# A nanobody against a DNA primase/polymerase domain

## The starting interface

The starting design is a 119-residue nanobody that sits mainly on the helices of its target, a DNA primase/polymerase bifunctional N-terminal domain-containing protein. The target sequence may represent just one domain.

Target: MTETMHRPSWVPLAGHRPHVAGVHFDAVRIDGIRGELVADWLVEASGDDAGPIVCEAGGGRWVYFLLAPGEVAAYDWPLGVQRHGGGTRTVTYVGVPALEGNTWPLRWYSVPTATAPYVCAALLRAALTTDG

Starting binder: QVQLQESGGGLVQSGGSLRLSCAASRNVIRNNAMGWYRQAPGNQRELVASIFPLDYTKYVDSVKGRFTISRDIAENTVYLQMNSLNPEDTAVYYCKGTALTRRGVYGYWGKGTQVTVSS

The predicted pose of the binder on its target:
């Protein structure tokens, strides 16, 4: 199972595609350096099984943590994060890169797997609320 | 700077139980992700179980239902209860902490404790 490539239907075969948040996933995005530190921690602490995290090169250099649909609205989120998905007051979309090939300006920091098809919202919240 | 000291390893018969402890030298258990890893000879070190702030846990499939990770924040200690042991569980078990700080993500390891499961 862990050796078989897991590709959710919403992950494109090539390049990258936008998806409206709230349908296949919700998302939390975090600015630049903070976003990368949180992603590093989740990956390191989970044994490289943190679930889908997308990095954007250029622009704001956002890091997008992809959560199960509906999970953004199910929790309160600390300052400094932007929420995308069902139950929010805005319709937004999130770019999703393919697993292989040229996907610039997007890349997977962490890919979805069968055991972590989404980032665990509770773990992400824990990372965002710790002093450190 | 944080030191981790594992204890509770040893020799046990197949089907038996052991409880590993990991004592931290500083008050880090509340806010760090803590985990147990194991390494059998000739293999890479692999994650066994993690416990995160707010007591969220993750386990690898091979130990689910048999092993339980827990922590005692007041005692600065993380535990791994290992039940229904089999010879494939034989390894050196390491405690690891992972801190998230404003400057970076830092991992720190204990020295390990040997667990040997006889058939």
């Amino acid at each position: 199972m862990t050796e078989t490539m897991h590709r959710p239907s919403w992950v494109p075969l090539a390049g990258h595609r936008p998806h409206v948040a709230g349908v296949h996933f919700d998302a939390v995005r975090i600015d630049g350096i903070r976003g990368e530190l949180v992603a590093d921690w989740l990956v390191e602490a989970s044994g490289d099984d943190a679930g889908p995290i997308v990095c954007e090169a250029g622009g704001g250099r956002w890091v997008y943590f992809l959560l199960a649909p509906g999970e953004v609205a199910a929790y309160d989120w600390p300052l400094g994060v932007q929420r995308h998905g069902g139950g929010t007051r805005t319709v937004t979309y999130v770019g999703v890169p393919a697993l292989e090939g040229n996907t610039w300006p997007l890349r997977w920091y962490s890919v979805p797997t069968a055991t972590a098809p989404y980032v665990c919202a509770a773990l992400l919240r824990a990372a965002l609320t710790t002093d450190g | 700077q944080v030191q981790l000291q594992e204890s509770g390893g040893g020799l046990v018969q197949s089907g038996g139980s052991l409880r590993l402890s990991c004592a931290a030298s500083r008050n880090v258990i509340r806010n760090n992700a803590m985990g147990w890893y194991r390494q059998a000879p000739g293999n890479q070190r692999e994650l066994v179980a993690s416990i995160f702030p707010l007591d969220y846990t993750k386990y690898v499939d091979s130990v689910k239902g048999r092993f339980t990770i827990s922590r005692d924040i007041a005692e600065n200690t993380v535990y791994l209860q290992m039940n229904s042991l089999n010879p494939e569980d034989t390894a050196v078990y390491y405690c690891k902490g992972t801190a998230l700080t404003r400057r970076g993500v830092y991992g720190y390891w204990g020295k390990g404790t040997q667990v040997t499961v006889s058939s």

Numbering is sequential along each chain and follows no antibody scheme. All structures here are computed models, and all binding outcomes are predictions drawn from them, not measurements.

The binder's CDR1 loop touches target Trp41 and Thr130. CDR2 lies across target Trp41, Ala45, Ser46, Ala122, Leu123 and Thr130. CDR3 covers target Leu37, Asp40, Trp41 and Ala127, and its Lys96 forms a salt bridge with target Glu44.

Each round makes a swap in the template, the best binder so far, and is judged against it.

## CDR3 and CDR2 along the helices

Round 1 is Thr98→Leu. In CDR3, the threonine rests against target Glu44, and its backbone hydrogen-bonds to target Trp41. Can this swap be regarded as beneficial?

Prediction: yes, greatly, and Leu98 enters the template. It keeps both interactions and adds packing against target Trp41 and Ala45, probably because its longer, nonpolar side chain fills space that threonine leaves open. Binder Lys58 also gains a salt bridge and a backbone hydrogen bond to target Asp49.

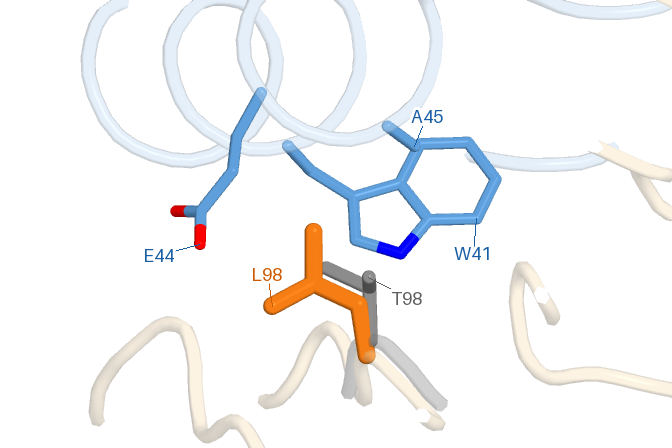
Thr98→Leu beside target Trp41, Glu44 and Ala45, with the old side chain gray, the new one orange and target residues blue. The close-ups each come from a single predicted structure, whose polar contacts are dashed; only those that persist from model to model count as bonds in the text.

Round 2 is Lys58→Glu, in CDR2. Besides its bonds to target Asp49, the lysine leans on target Ser46. Would the swap change how the binder holds the target?

Prediction: yes, it binds more weakly. Glu58 finds no lasting contact, the pose shifts, and binder Ser50 loses its hydrogen bond to target Ala45. The likely cause is that attraction to the aspartate gives way to repulsion between like charges.

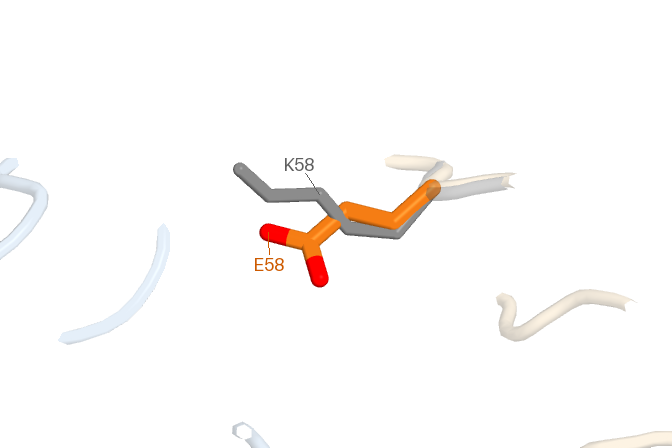
Lys58→Glu, with the old binder overlaid on the new pose and no target residue near enough to draw.

Round 3 is Tyr56→Phe, removing the hydroxyl from a CDR2 ring that lies against target Cys120 and Leu123. Does this help, hurt or make no difference?

Prediction: it hurts. Phe56 keeps those neighbors and adds target Ala122, although binder Ser50 again loses its hydrogen bond. The hydroxyl may help position the loop, but the local contacts do not show how.

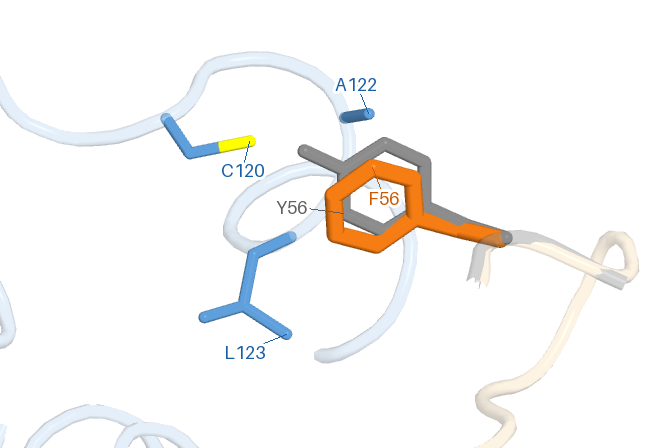
Tyr56→Phe near target Cys120, Ala122 and Leu123, with the old binder overlaid on the new pose.

Round 4 is Phe52→Met. This CDR2 ring sits among target Trp41, Ala45, Ser46 and Leu123. Does the swap hurt or help binding?

Prediction: it helps, and Met52 joins Leu98 in the template. Methionine gives up Trp41 but keeps the rest, while binder Ala33 reaches target Ala45 and binder Pro53 reaches target Leu123. A slimmer, flexible side chain may let these neighbors settle closer. The gain comes even though binder Lys58 loses its hydrogen bond to target Asp49, and binder Arg102 a salt bridge to target Asp131.

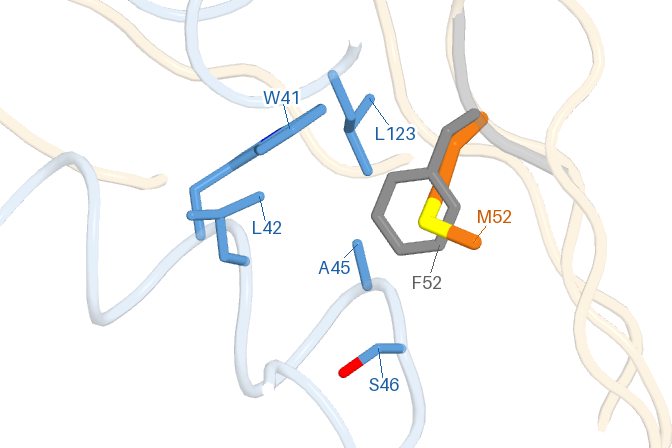
Phe52→Met among target Trp41, Leu42, Ala45, Ser46 and Leu123.

## CDR3 beside the target's Leu37

Round 5 is Gly104→Ala, where the glycine only grazes target Leu37. Is the added methyl group beneficial?

Prediction: no, it is inconsequential, and the template keeps glycine. Alanine is just as loosely placed against Leu37, so the methyl probably buries little surface.

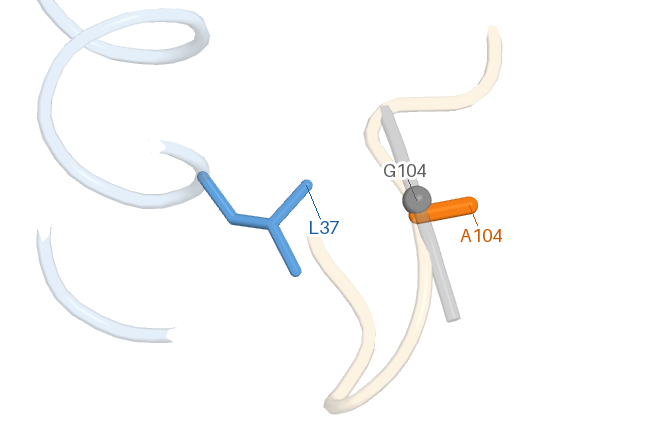
Gly104→Ala near target Leu37.

Round 6 is Val105→Trp. The valine nestles against target Leu37 and Trp41. Would the binder hold the target any differently?

Prediction: yes, far more weakly. Trp105 retains Trp41 but trades Leu37 for the target's acidic Asp40 and Glu44, and binder Leu100 loses touch with target Val38. The large ring seems to spill out of a nonpolar site that suits a compact side chain.

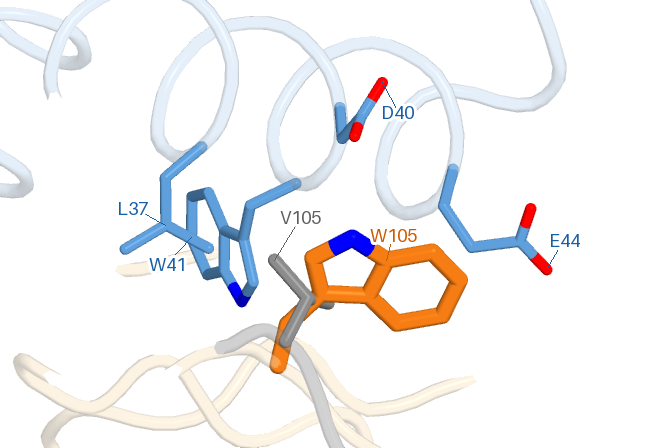
Val105→Trp beside target Leu37, Asp40, Trp41 and Glu44.

## Around the target's Ala45 and C-terminal tail

Round 7 is Ser50→Gly. This CDR2 serine hydrogen-bonds to the backbone of target Ala45. How should we rate the swap: helpful, harmful or neutral?

Prediction: very harmful. Gly50 has no persistent contact, and binder Lys58 comes away from target Ser46. Losing the hydroxyl probably removes an anchor for this edge of the interface.

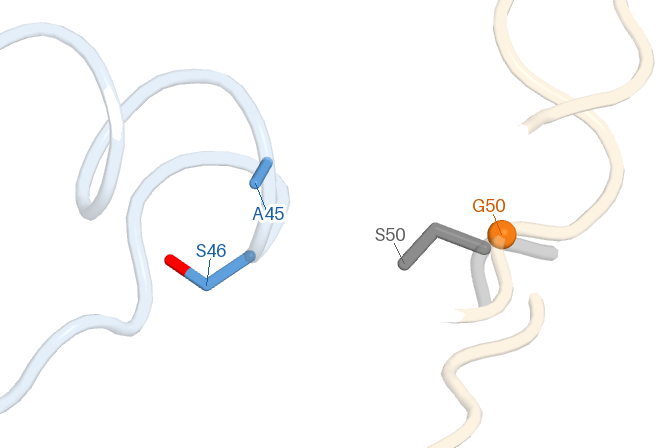
Ser50→Gly next to target Ala45 and Ser46.

Round 8 is Arg102→Lys, in CDR3. The arginine only brushes target Leu37, Asp131 and Gly132. Does the swap hurt or help?

Prediction: neither, so arginine stays. Lys102 settles against the target's last residue, Gly132. The positive charge is preserved, and contact with a chain end probably counts for little.

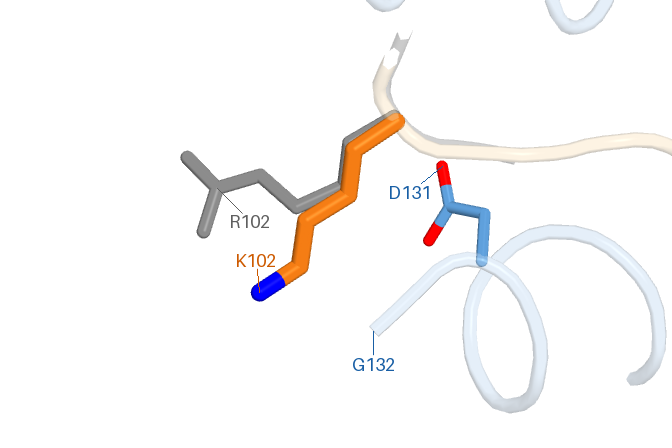
Arg102→Lys near target Asp131 and Gly132.

Round 9 is Ala33→Glu. This CDR1 alanine is tucked against target Trp41 and Ala45. Can the swap be considered beneficial?

Prediction: no, it is severely detrimental. The model cannot place the binder with confidence, so new contacts are unknown. Glutamate is probably too long for the space, and its charge near target Glu44 may add to the cost.

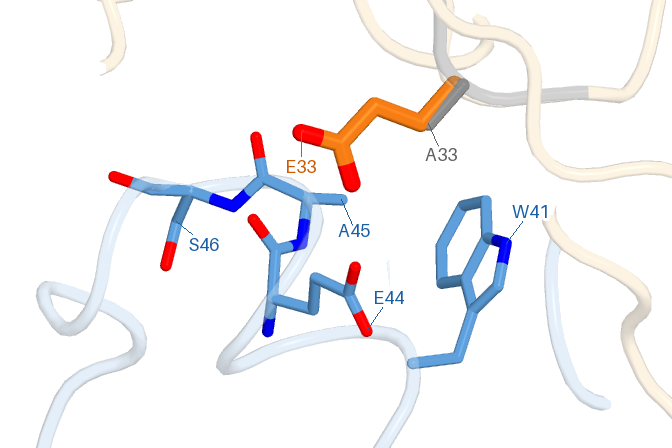
Ala33→Glu overlaid on the earlier pose, beside target Trp41, Glu44, Ala45 and Ser46.

Round 10 is Leu98→Val. The leucine presses against target Trp41, Glu44 and Ala45, with a backbone hydrogen bond to Trp41. Would valine leave binding any different?

Prediction: yes, much weaker. Val98 keeps the hydrogen bond but packs only against Glu44, just as the similarly shaped threonine does. Being nonpolar is apparently not enough without leucine's reach.

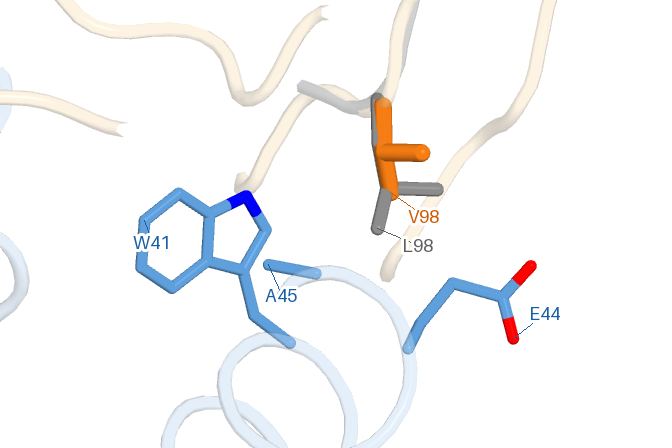
Leu98→Val beside target Trp41, Glu44 and Ala45.

Round 11 is Leu98→Tyr, putting a ring where leucine meets target Trp41, Glu44 and Ala45. Does this help, hurt or make no difference?

Prediction: it hurts badly. No reliable pose emerges, so the explanation is tentative, but a long, rigid ring may not fit where leucine does.

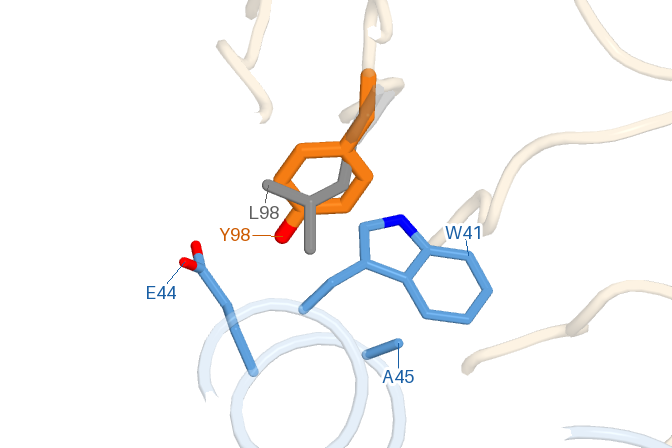
Leu98→Tyr overlaid on the earlier pose, beside target Trp41, Glu44 and Ala45.

Round 12 is Thr101→His, in CDR3. The threonine makes only glancing contact with target Leu37 and Asp131. Does the swap hurt or help?

Prediction: neither, and threonine is retained. His101 merely skims Leu37, which suggests that this side chain lies outside the tightly packed region.

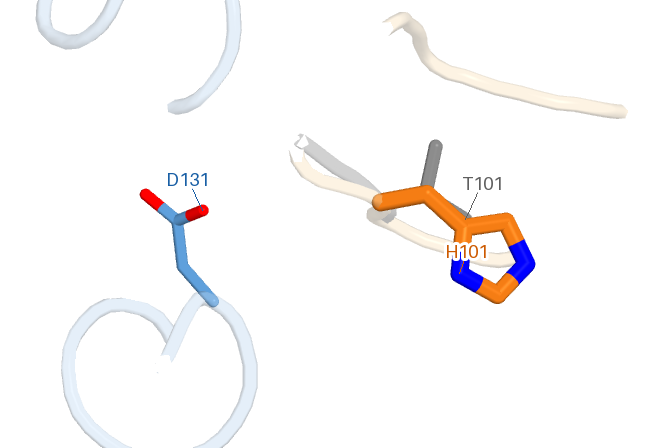
Thr101→His near target Asp131.

Round 13 is Ser50→Pro, replacing the serine that hydrogen-bonds to the backbone of target Ala45. Is proline beneficial here?

Prediction: no, it is detrimental. Pro50 scarcely reaches Ala45, and binder Lys58 leaves target Ser46. New contacts, including binder Met52 against target Trp41, do not compensate. Like glycine, proline cannot donate a side-chain hydrogen bond, which points to the hydroxyl as the useful feature.

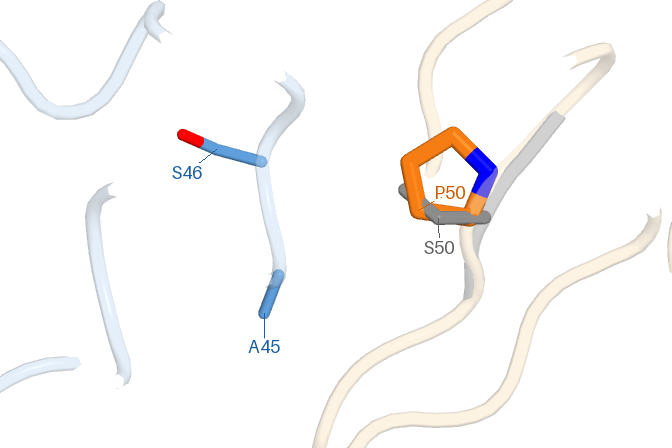
Ser50→Pro next to target Ala45 and Ser46.

## The CDR loops across the helical face

Round 14 is Arg103→Met. This CDR3 arginine lies at the very edge of contact with target Leu37. Would removing its charge alter binding?

Prediction: essentially no, so arginine remains. Met103 is equally marginal to Leu37. With no close partner, neither a charged nor a nonpolar side chain seems to contribute much.

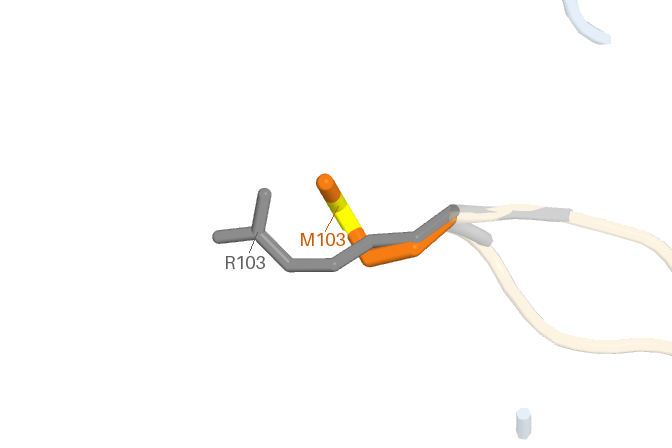
Arg103→Met, with no target residue near enough to draw.

Round 15 is Tyr56→Met. In the current template, the tyrosine covers target Cys120, Ala122 and Leu123. How does this swap rate: helpful, harmful or neutral?

Prediction: harmful. Met56 keeps Cys120 and Leu123 but misses Ala122. Since phenylalanine also falls short, the site may prefer ring and hydroxyl together, though the hydroxyl has no evident partner.

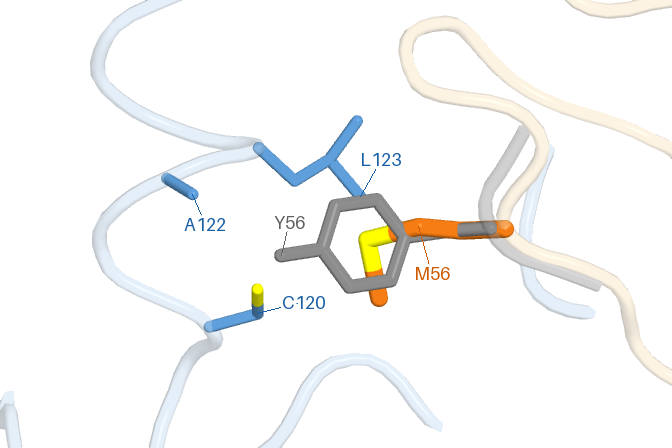
Tyr56→Met beside target Cys120, Ala122 and Leu123.

Round 16 is Leu98→Trp, where leucine hydrogen-bonds through its backbone to target Trp41 and fits against that residue, Glu44 and Ala45. Does the swap hurt or help?

Prediction: it hurts greatly. Trp98 keeps the backbone bond, touches Glu44 and Ala45, and even adds a hydrogen bond to Glu44. However, it no longer packs against Trp41, binder Lys96 loses its salt bridge to Glu44, and binder Val105 leaves target Leu37. As with tyrosine, excess bulk is the likely problem.

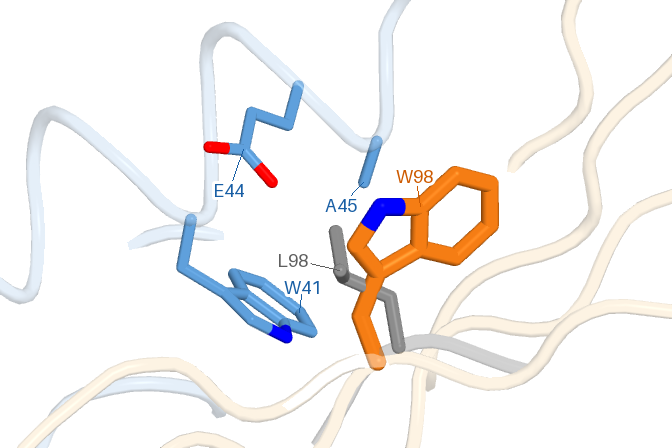
Leu98→Trp beside target Trp41, Glu44 and Ala45.

Round 17 is Ala33→Gln, placing an uncharged polar side chain where alanine meets target Trp41 and Ala45. Can this be regarded as beneficial?

Prediction: no, it is strongly detrimental, and no trustworthy pose is found. Glutamine and glutamate both fare badly, so charge alone is an unlikely explanation. The site probably has no room for a long polar side chain.

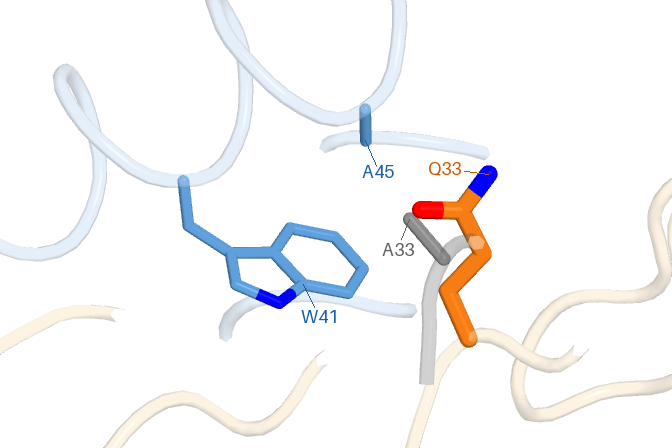
Ala33→Gln overlaid on the earlier pose, beside target Trp41 and Ala45.

## The whole interface

The best design carries Thr98→Leu and Phe52→Met. It is predicted to bind far better than the starting nanobody, and its interface is modeled with confidence.

Final binder: QVQLQESGGGLVQSGGSLRLSCAASRNVIRNNAMGWYRQAPGNQRELVASIMPLDYTKYVDSVKGRFTISRDIAENTVYLQMNSLNPEDTAVYYCKGLALTRRGVYGYWGKGTQVTVSS

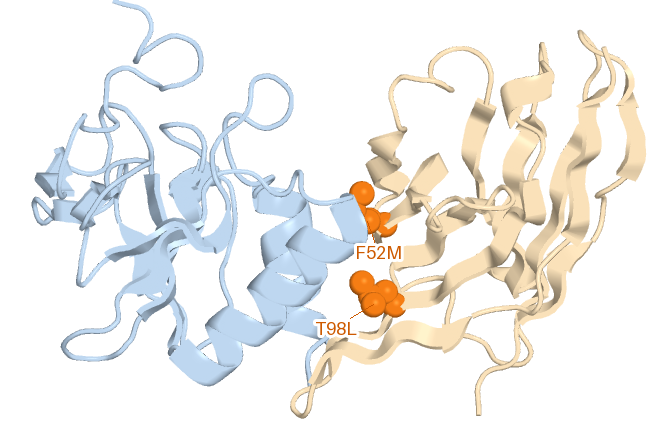
The final complex, with the target pale blue, the binder pale orange and the side chains that differ from the start shown as orange spheres.

What does this target want from a binder? The predictions favor closely fitted nonpolar side chains around its Trp41 and Ala45: a small alanine at binder position 33, leucine at 98 and a compact valine at 105. Toward target Leu123, they favor flexible methionine over phenylalanine at binder position 52, and tyrosine at 56. Binder Pro53 and Leu100 also pack into this surface, though no swap tests them.

Around that core, the models favor a hydroxyl at binder position 50 for the backbone of target Ala45, and a positive charge at 58 for target Asp49. The salt bridge from binder Lys96 to target Glu44 persists in the best design. Binder positions 101 to 104 appear indifferent to the swaps tried.

The predictions argue against long polar residues at binder position 33, shorter or aromatic residues at 98, a bulky ring at 105, a negative charge at 58, and giving up Ser50 or Tyr56.